# Designing a minibinder for a GntR family regulator

The target was a GntR family bacterial regulatory protein from Streptococcus urinalis.

Target sequence: MEERNAITQYEQLALLIAKKIAKGQFKEHEKLNPIPKIGDEYSVSRETARKGLKLLESHGVLDFKHGSGVTVASSANAERFINLYQNIVAFTEIQHKISDSIEEQKSYLGELSSLYSHLIDETNE

Starting binder sequence: MSLEEEMQAELDRAFASFEEDLKEVKKLKGGEADLAFLAAKIKYLEEAYNIGTKGFAKWLAQLRAQ

Here is the predicted structure of the unmutated complex.
Amino acid sequence: MEERNAITQYEQLALLIAKKIAKGQFKEHEKLNPIPKIGDEYSVSRETARKGLKLLESHGVLDFKHGSGVTVASSANAERFINLYQNIVAFTEIQHKISDSIEEQKSYLGELSSLYSHLIDETNE
Amino acid sequence: MSLEEEMQAELDRAFASFEEDLKEVKKLKGGEADLAFLAAKIKYLEEAYNIGTKGFAKWLAQLRAQ
């Protein structure tokens, strides 16, 4: 239960940035900070920052411009990205609840088996 | 075969295994039948859950590869 992160660190970063875009903190076509500064800002490695931004590009949220840095491509796509990744998290949380329920049912079956064995022993001996 | 078709084939096999377990349960009586039925049910539930979890993990891996 302690390691219940449904999404990776770079996906968490991507989600934070998408939320800022959807809230209007970055306007369409606005240039983002360079990758090293994003890494510093969010306390992640440059590799993680790059992966997060590339993920947003692959979803049409950001646009990597050759020699010009990274700009906001679509606020509507940021909203769609947020909805997708929030649903991934919710789905994973429910998966964990189902796993817990299965383990609980196994435990109860073990208790029933023990009680049945006792009952049979007491009535047949 | 698509992800959905692969998952359905696995689910069909898990259900067929459950049906075989039920045939064995019908040969038992009383508390032994009850315990065997519950065991068969939990086994099937866990197999179906693992198939679904595996399918979701594959879908997520495909999404991440885009």

Nothing was measured experimentally; all structures and binding effects were computational predictions.

## 1. Y49H

Against the starting design, the Y49H variant won on predicted affinity by a wide margin and was carried forward. Midway along the binder's second helix, both rings lay against target Q95, I98, S99 and I102 and hydrogen-bonded to the Q95 backbone. The smaller histidine also bonded to S99, which may explain the gain.

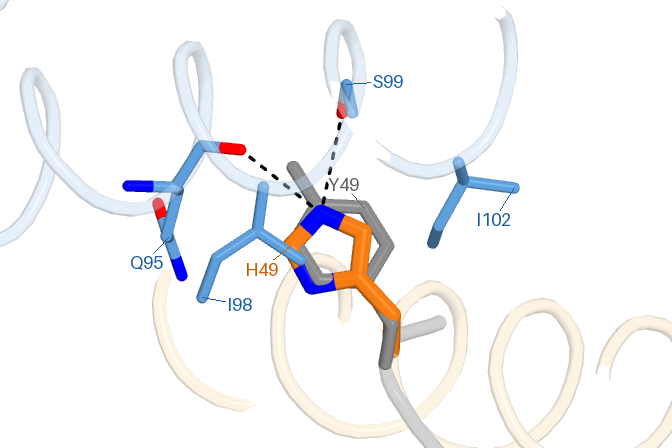
Y49H, with the old side chain gray, the new one orange, and target Q95, I98, S99 and I102 blue. These views use one predicted model apiece and draw its polar contacts as dashes; only those that persist from model to model count as bonds in the text.

## 2. T53K+L60F

With T53K+L60F, the binder was predicted to underperform the best design so far. Lysine kept threonine's contact with target Q95, and phenylalanine reached F91 as well as I88. Binder F56 and W59 both lost I88, however, which perhaps outweighed gains elsewhere.

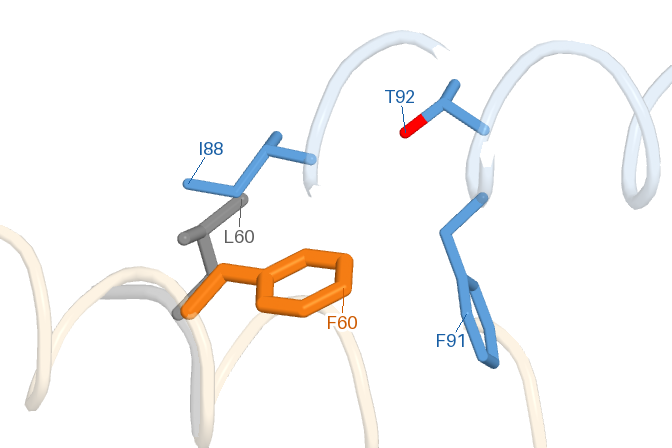
L60F near target I88, F91 and T92, with the old binder overlaid on the new pose.

## 3. I42R+L45F

The I42R+L45F variant's computed affinity sank far below that of the best design so far. Isoleucine had rested against target Q105 and L109, which arginine only grazed, while phenylalanine added I98 to leucine's contact with I102. A charge may have suited this largely nonpolar stretch poorly, but neither edit was tested alone.

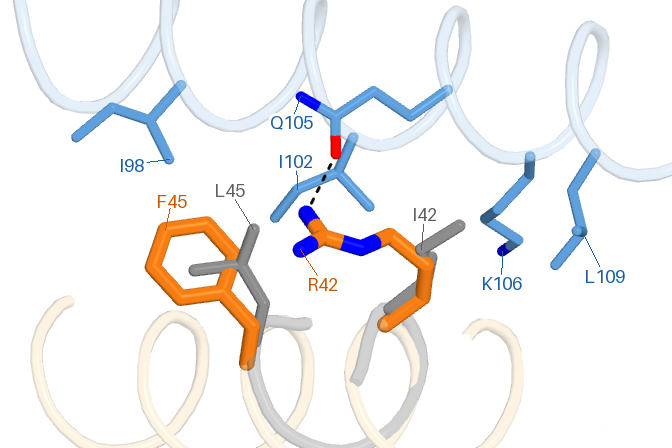
I42R+L45F near target I98, I102, Q105, K106 and L109.

## 4. L35M+A39L

Against the best design so far, the L35M+A39L variant lost on predicted affinity. Methionine retained target L112 and S113 but gave up Y116. Leucine at binder position 39 hardly reached target L109, just like alanine, so its extra bulk apparently offered little compensation.

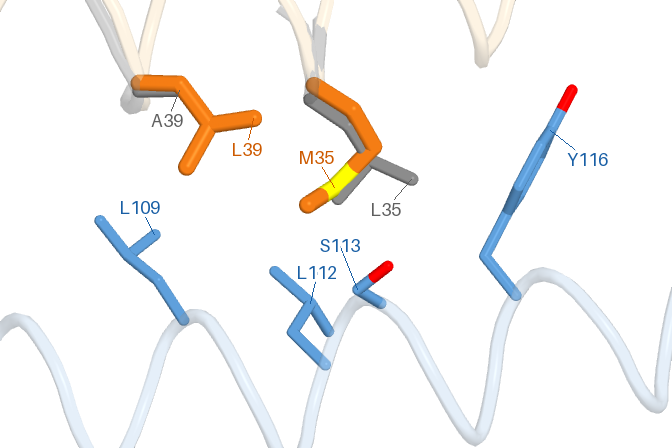
L35M+A39L near target L109, L112, S113 and Y116.

## 5. G31L+E32W

With G31L+E32W, the binder was predicted to outperform the best design so far, and both edits were kept. Early in the second helix, leucine settled against target Y116, which glycine had only brushed. Tryptophan kept glutamate's contact with Y116 and added S117, plausibly covering this aromatic site better.

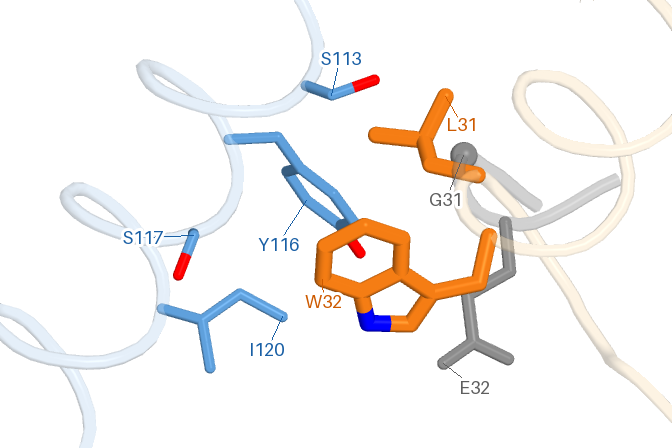
G31L+E32W near target S113, Y116, S117 and I120.

## 6. L31G

The L31G variant's computed affinity stayed about level with that of the best design so far, which retained L31. Glycine replaced side-chain packing against target Y116 with a backbone hydrogen bond. Since leucine seemed dispensable, E32W probably supplied most of the preceding gain.

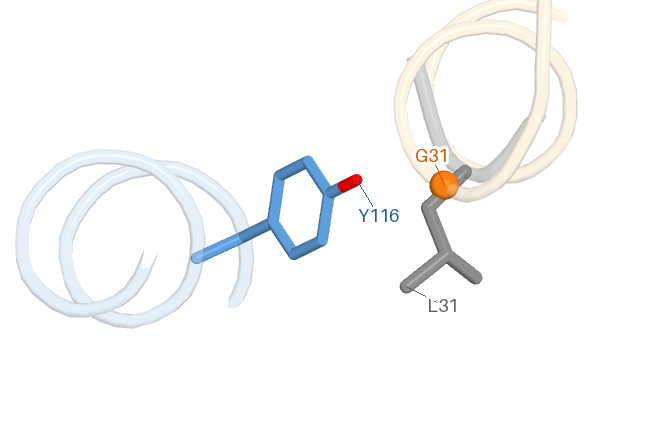
L31G beside target Y116.

## 7. F56R

Against the best design so far, the F56R variant lost heavily on predicted affinity. Phenylalanine had nestled among target I88, F91 and Q95. Arginine made hydrogen bonds to T92, Q95 and the I88 backbone, but these likely could not repay the cost of stripping water from a charge beside nonpolar residues.

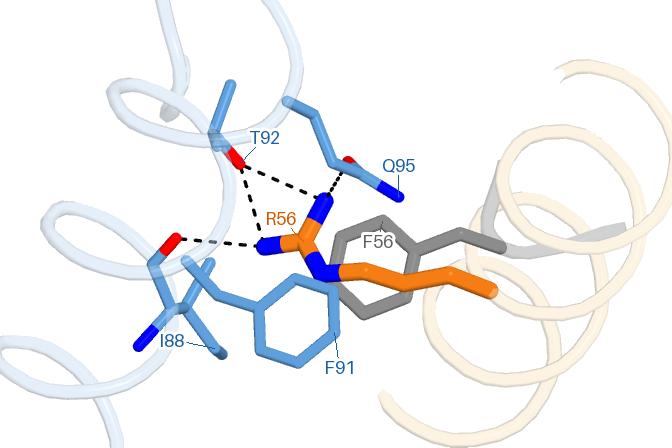
F56R near target I88, F91, T92 and Q95.

## 8. L35I+L63T

With L35I+L63T, the binder was predicted to underperform the best design so far. Isoleucine kept target Y116 but traded L112 for S113. Near the binder's C-terminus, the smaller, polar threonine lost leucine's faint contacts with target L84, Y85 and I88. Either loss of nonpolar contact could have mattered.

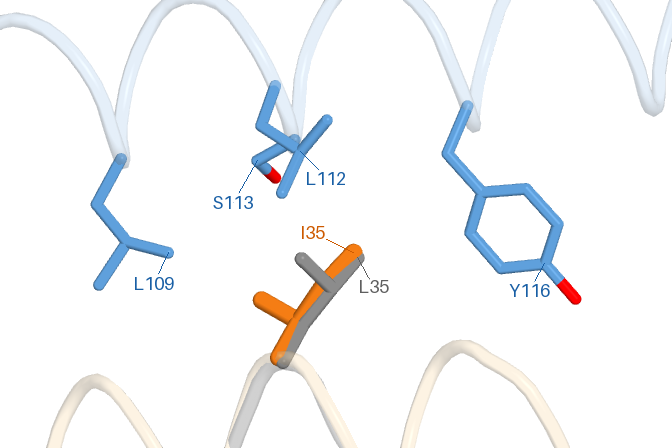
L35I near target L109, L112, S113 and Y116.

## 9. L35A+F56Y

The L35A+F56Y variant's modelled affinity fell far below that of the best design so far. The short alanine lost target L112. Tyrosine hydrogen-bonded to target T92 and the I88 backbone but stopped packing against I88. Polar bonds again seemed a poor substitute for nonpolar contact, although the two edits' effects were not separated.

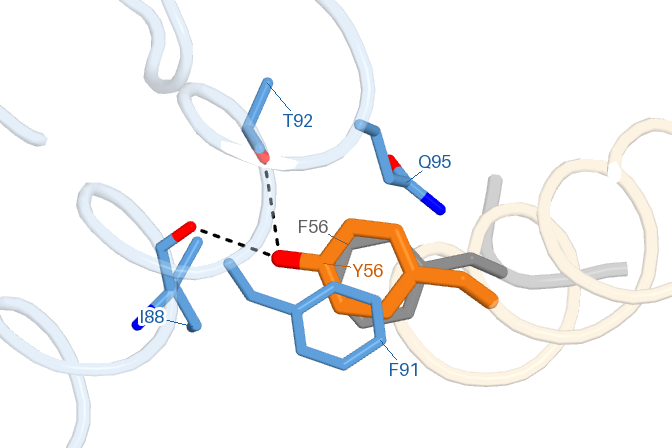
F56Y near target I88, F91, T92 and Q95.

## 10. L35I+L38M

Against the best design so far, the L35I+L38M variant roughly tied on predicted affinity and was not kept. Isoleucine again exchanged target L112 for S113, while the similarly nonpolar methionine preserved leucine's contact with L109. This tolerance pointed to L63T as the likelier liability in variant 8.

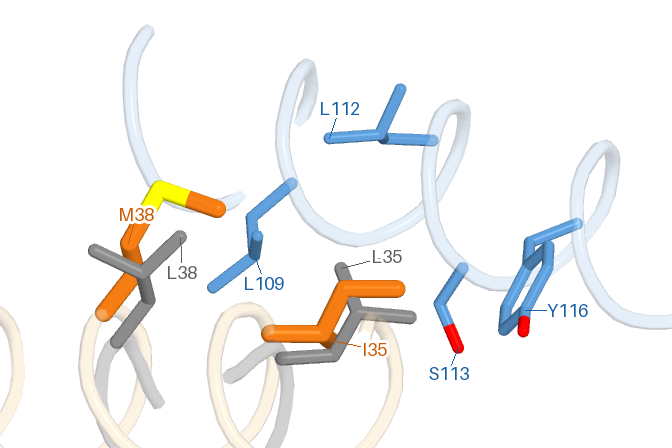
L35I+L38M near target L109, L112, S113 and Y116.

## 11. T53K+L60F

With T53K+L60F, now added to a design carrying L31 and W32, the binder was predicted to outperform the best design so far, and the pair was kept. Lysine held target Q95 and gained a hydrogen bond to S99. Phenylalanine reached target I7 and Y85 as well as I88.

In variant 2, the same edits had made none of these new contacts. How distant changes at binder positions 31 and 32 could have caused the difference was not evident from the contacts.

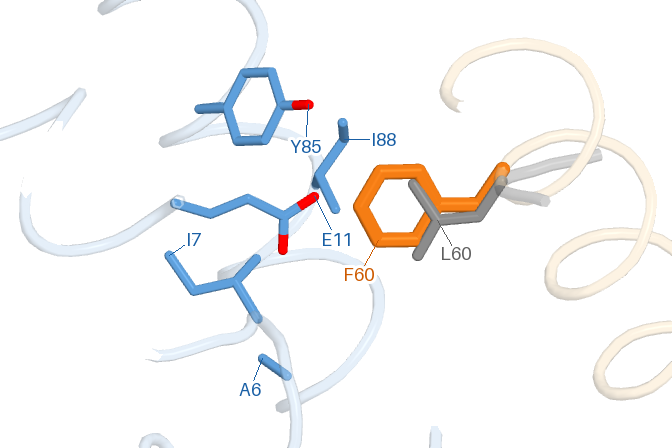
L60F near target A6, I7, E11, Y85 and I88.

## 12. F60I

The F60I variant's computed affinity dropped below that of the best design so far. Isoleucine kept target I88 but lost I7 and Y85. Nonpolar character alone appeared insufficient, and the ring's reach was probably needed to bridge the target's loop at I7 and its helix at Y85.

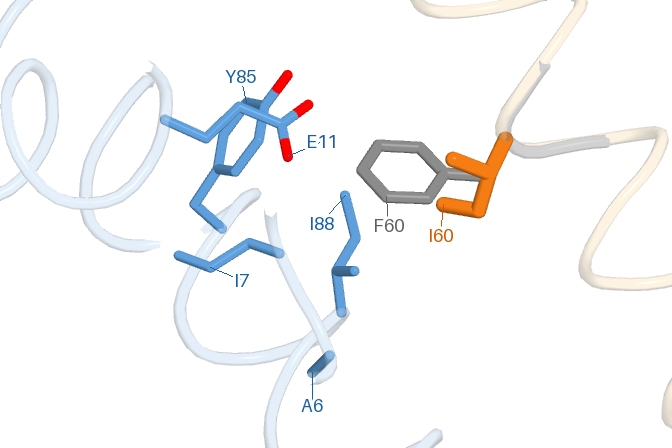
F60I near target A6, I7, E11, Y85 and I88.

## 13. K53E+R64K

Against the best design so far, the K53E+R64K variant lost on predicted affinity. Glutamate preserved the contacts with target Q95 and S99, and lysine kept the salt bridge to target E11 while adding other contacts. Elsewhere, binder F56 and W59 lost target I88, and binder F60 exchanged target I7 for F91. This rearrangement may have been costly, but it could not be traced to one edit.

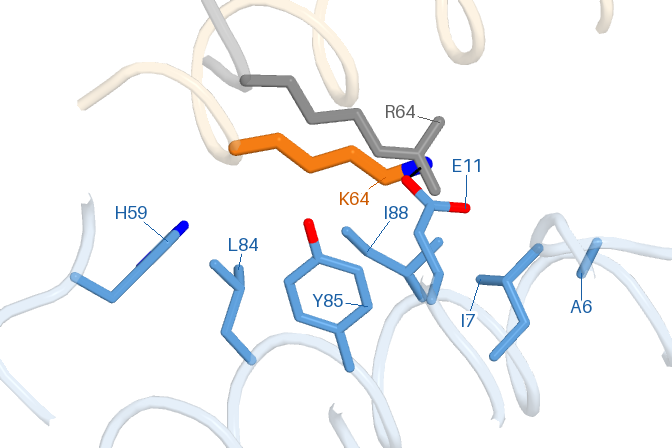
R64K near target E11, H59, Y85 and I88, with the old binder overlaid on the new pose.

## 14. W59F+F60N

With W59F+F60N, the binder was predicted to fall far short of the best design so far. Phenylalanine lost tryptophan's hold on target I88 and found no stable partner. The polar asparagine lost I7 and Y85 and only skimmed I88. Together, the edits likely removed much of this end's hydrophobic anchoring.

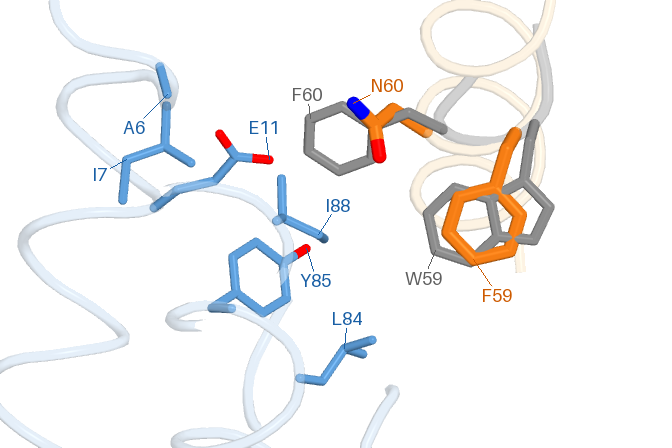
W59F+F60N near target I7, L84, Y85 and I88.

## 15. L38F+K53H

The L38F+K53H variant's modelled affinity sank below that of the best design so far. Phenylalanine, though bulkier than leucine, still met only target L109. Histidine kept target Q95 but lost the hydrogen bond to S99, a possible cause that this paired change did not isolate.

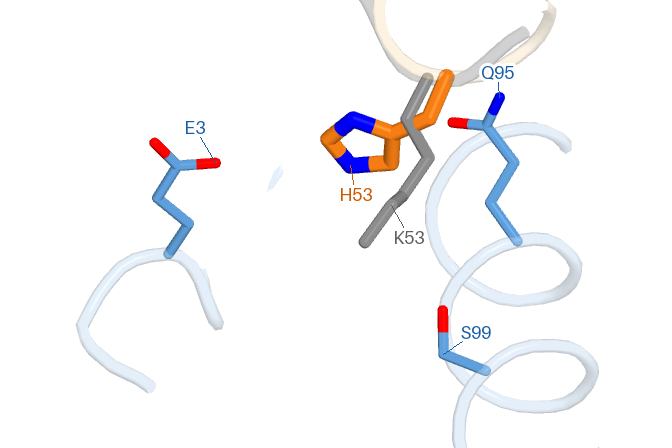
K53H near target E3, Q95 and S99.

## 16. K53S

Against the best design so far, the K53S variant lost on predicted affinity. Serine scarcely reached target Q95 and made no bond to S99, suggesting that this position needed length as well as polarity.

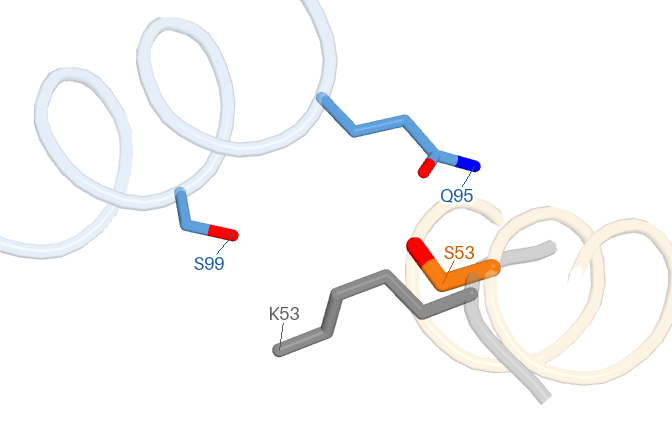
K53S near target Q95 and S99.

## What this target wants from a binder

The overall best was variant 11, which carried G31L+E32W+Y49H+T53K+L60F and was predicted to bind far better than the starting design.

Final binder sequence: MSLEEEMQAELDRAFASFEEDLKEVKKLKGLWADLAFLAAKIKYLEEAHNIGKKGFAKWFAQLRAQ

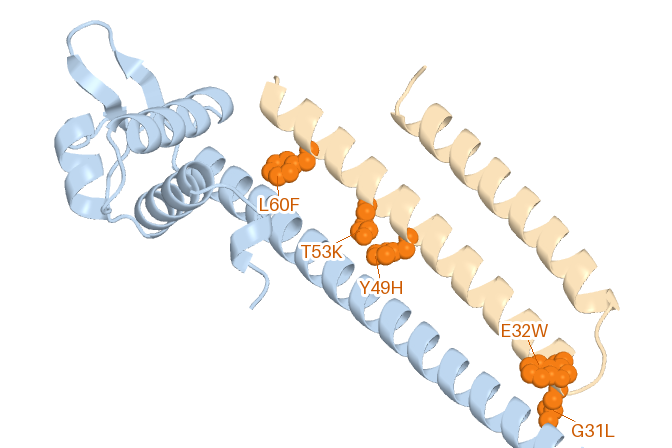
The final complex, with the target pale blue, the binder pale orange and side chains differing from the start as orange spheres.

The predictions favored a long, mostly nonpolar face on the binder's second helix, with aromatic residues at both ends. At one end, binder W32 covered target Y116, S117 and I120. At the other, binder F56, W59 and F60 gathered around target I88, with F60 extending to I7 and Y85. Between them, aliphatic binder L35, L38, I42 and L45 followed target L112, L109 and I102.

The favored polar side chains combined packing with hydrogen bonding, as binder H49 and K53 did at target Q95 and S99. Binder E46 and R64 formed salt bridges with target K106 and E11, respectively, though their contributions were never isolated.

The predictions argued against arginine at binder position 56, serine at 53 and removing the ring at 60. Paired edits also cast suspicion on a charge at 42, alanine at 35 and threonine at 63. Extra hydrogen bonds did not guarantee better predicted binding, and edits that lost in one background could win in another.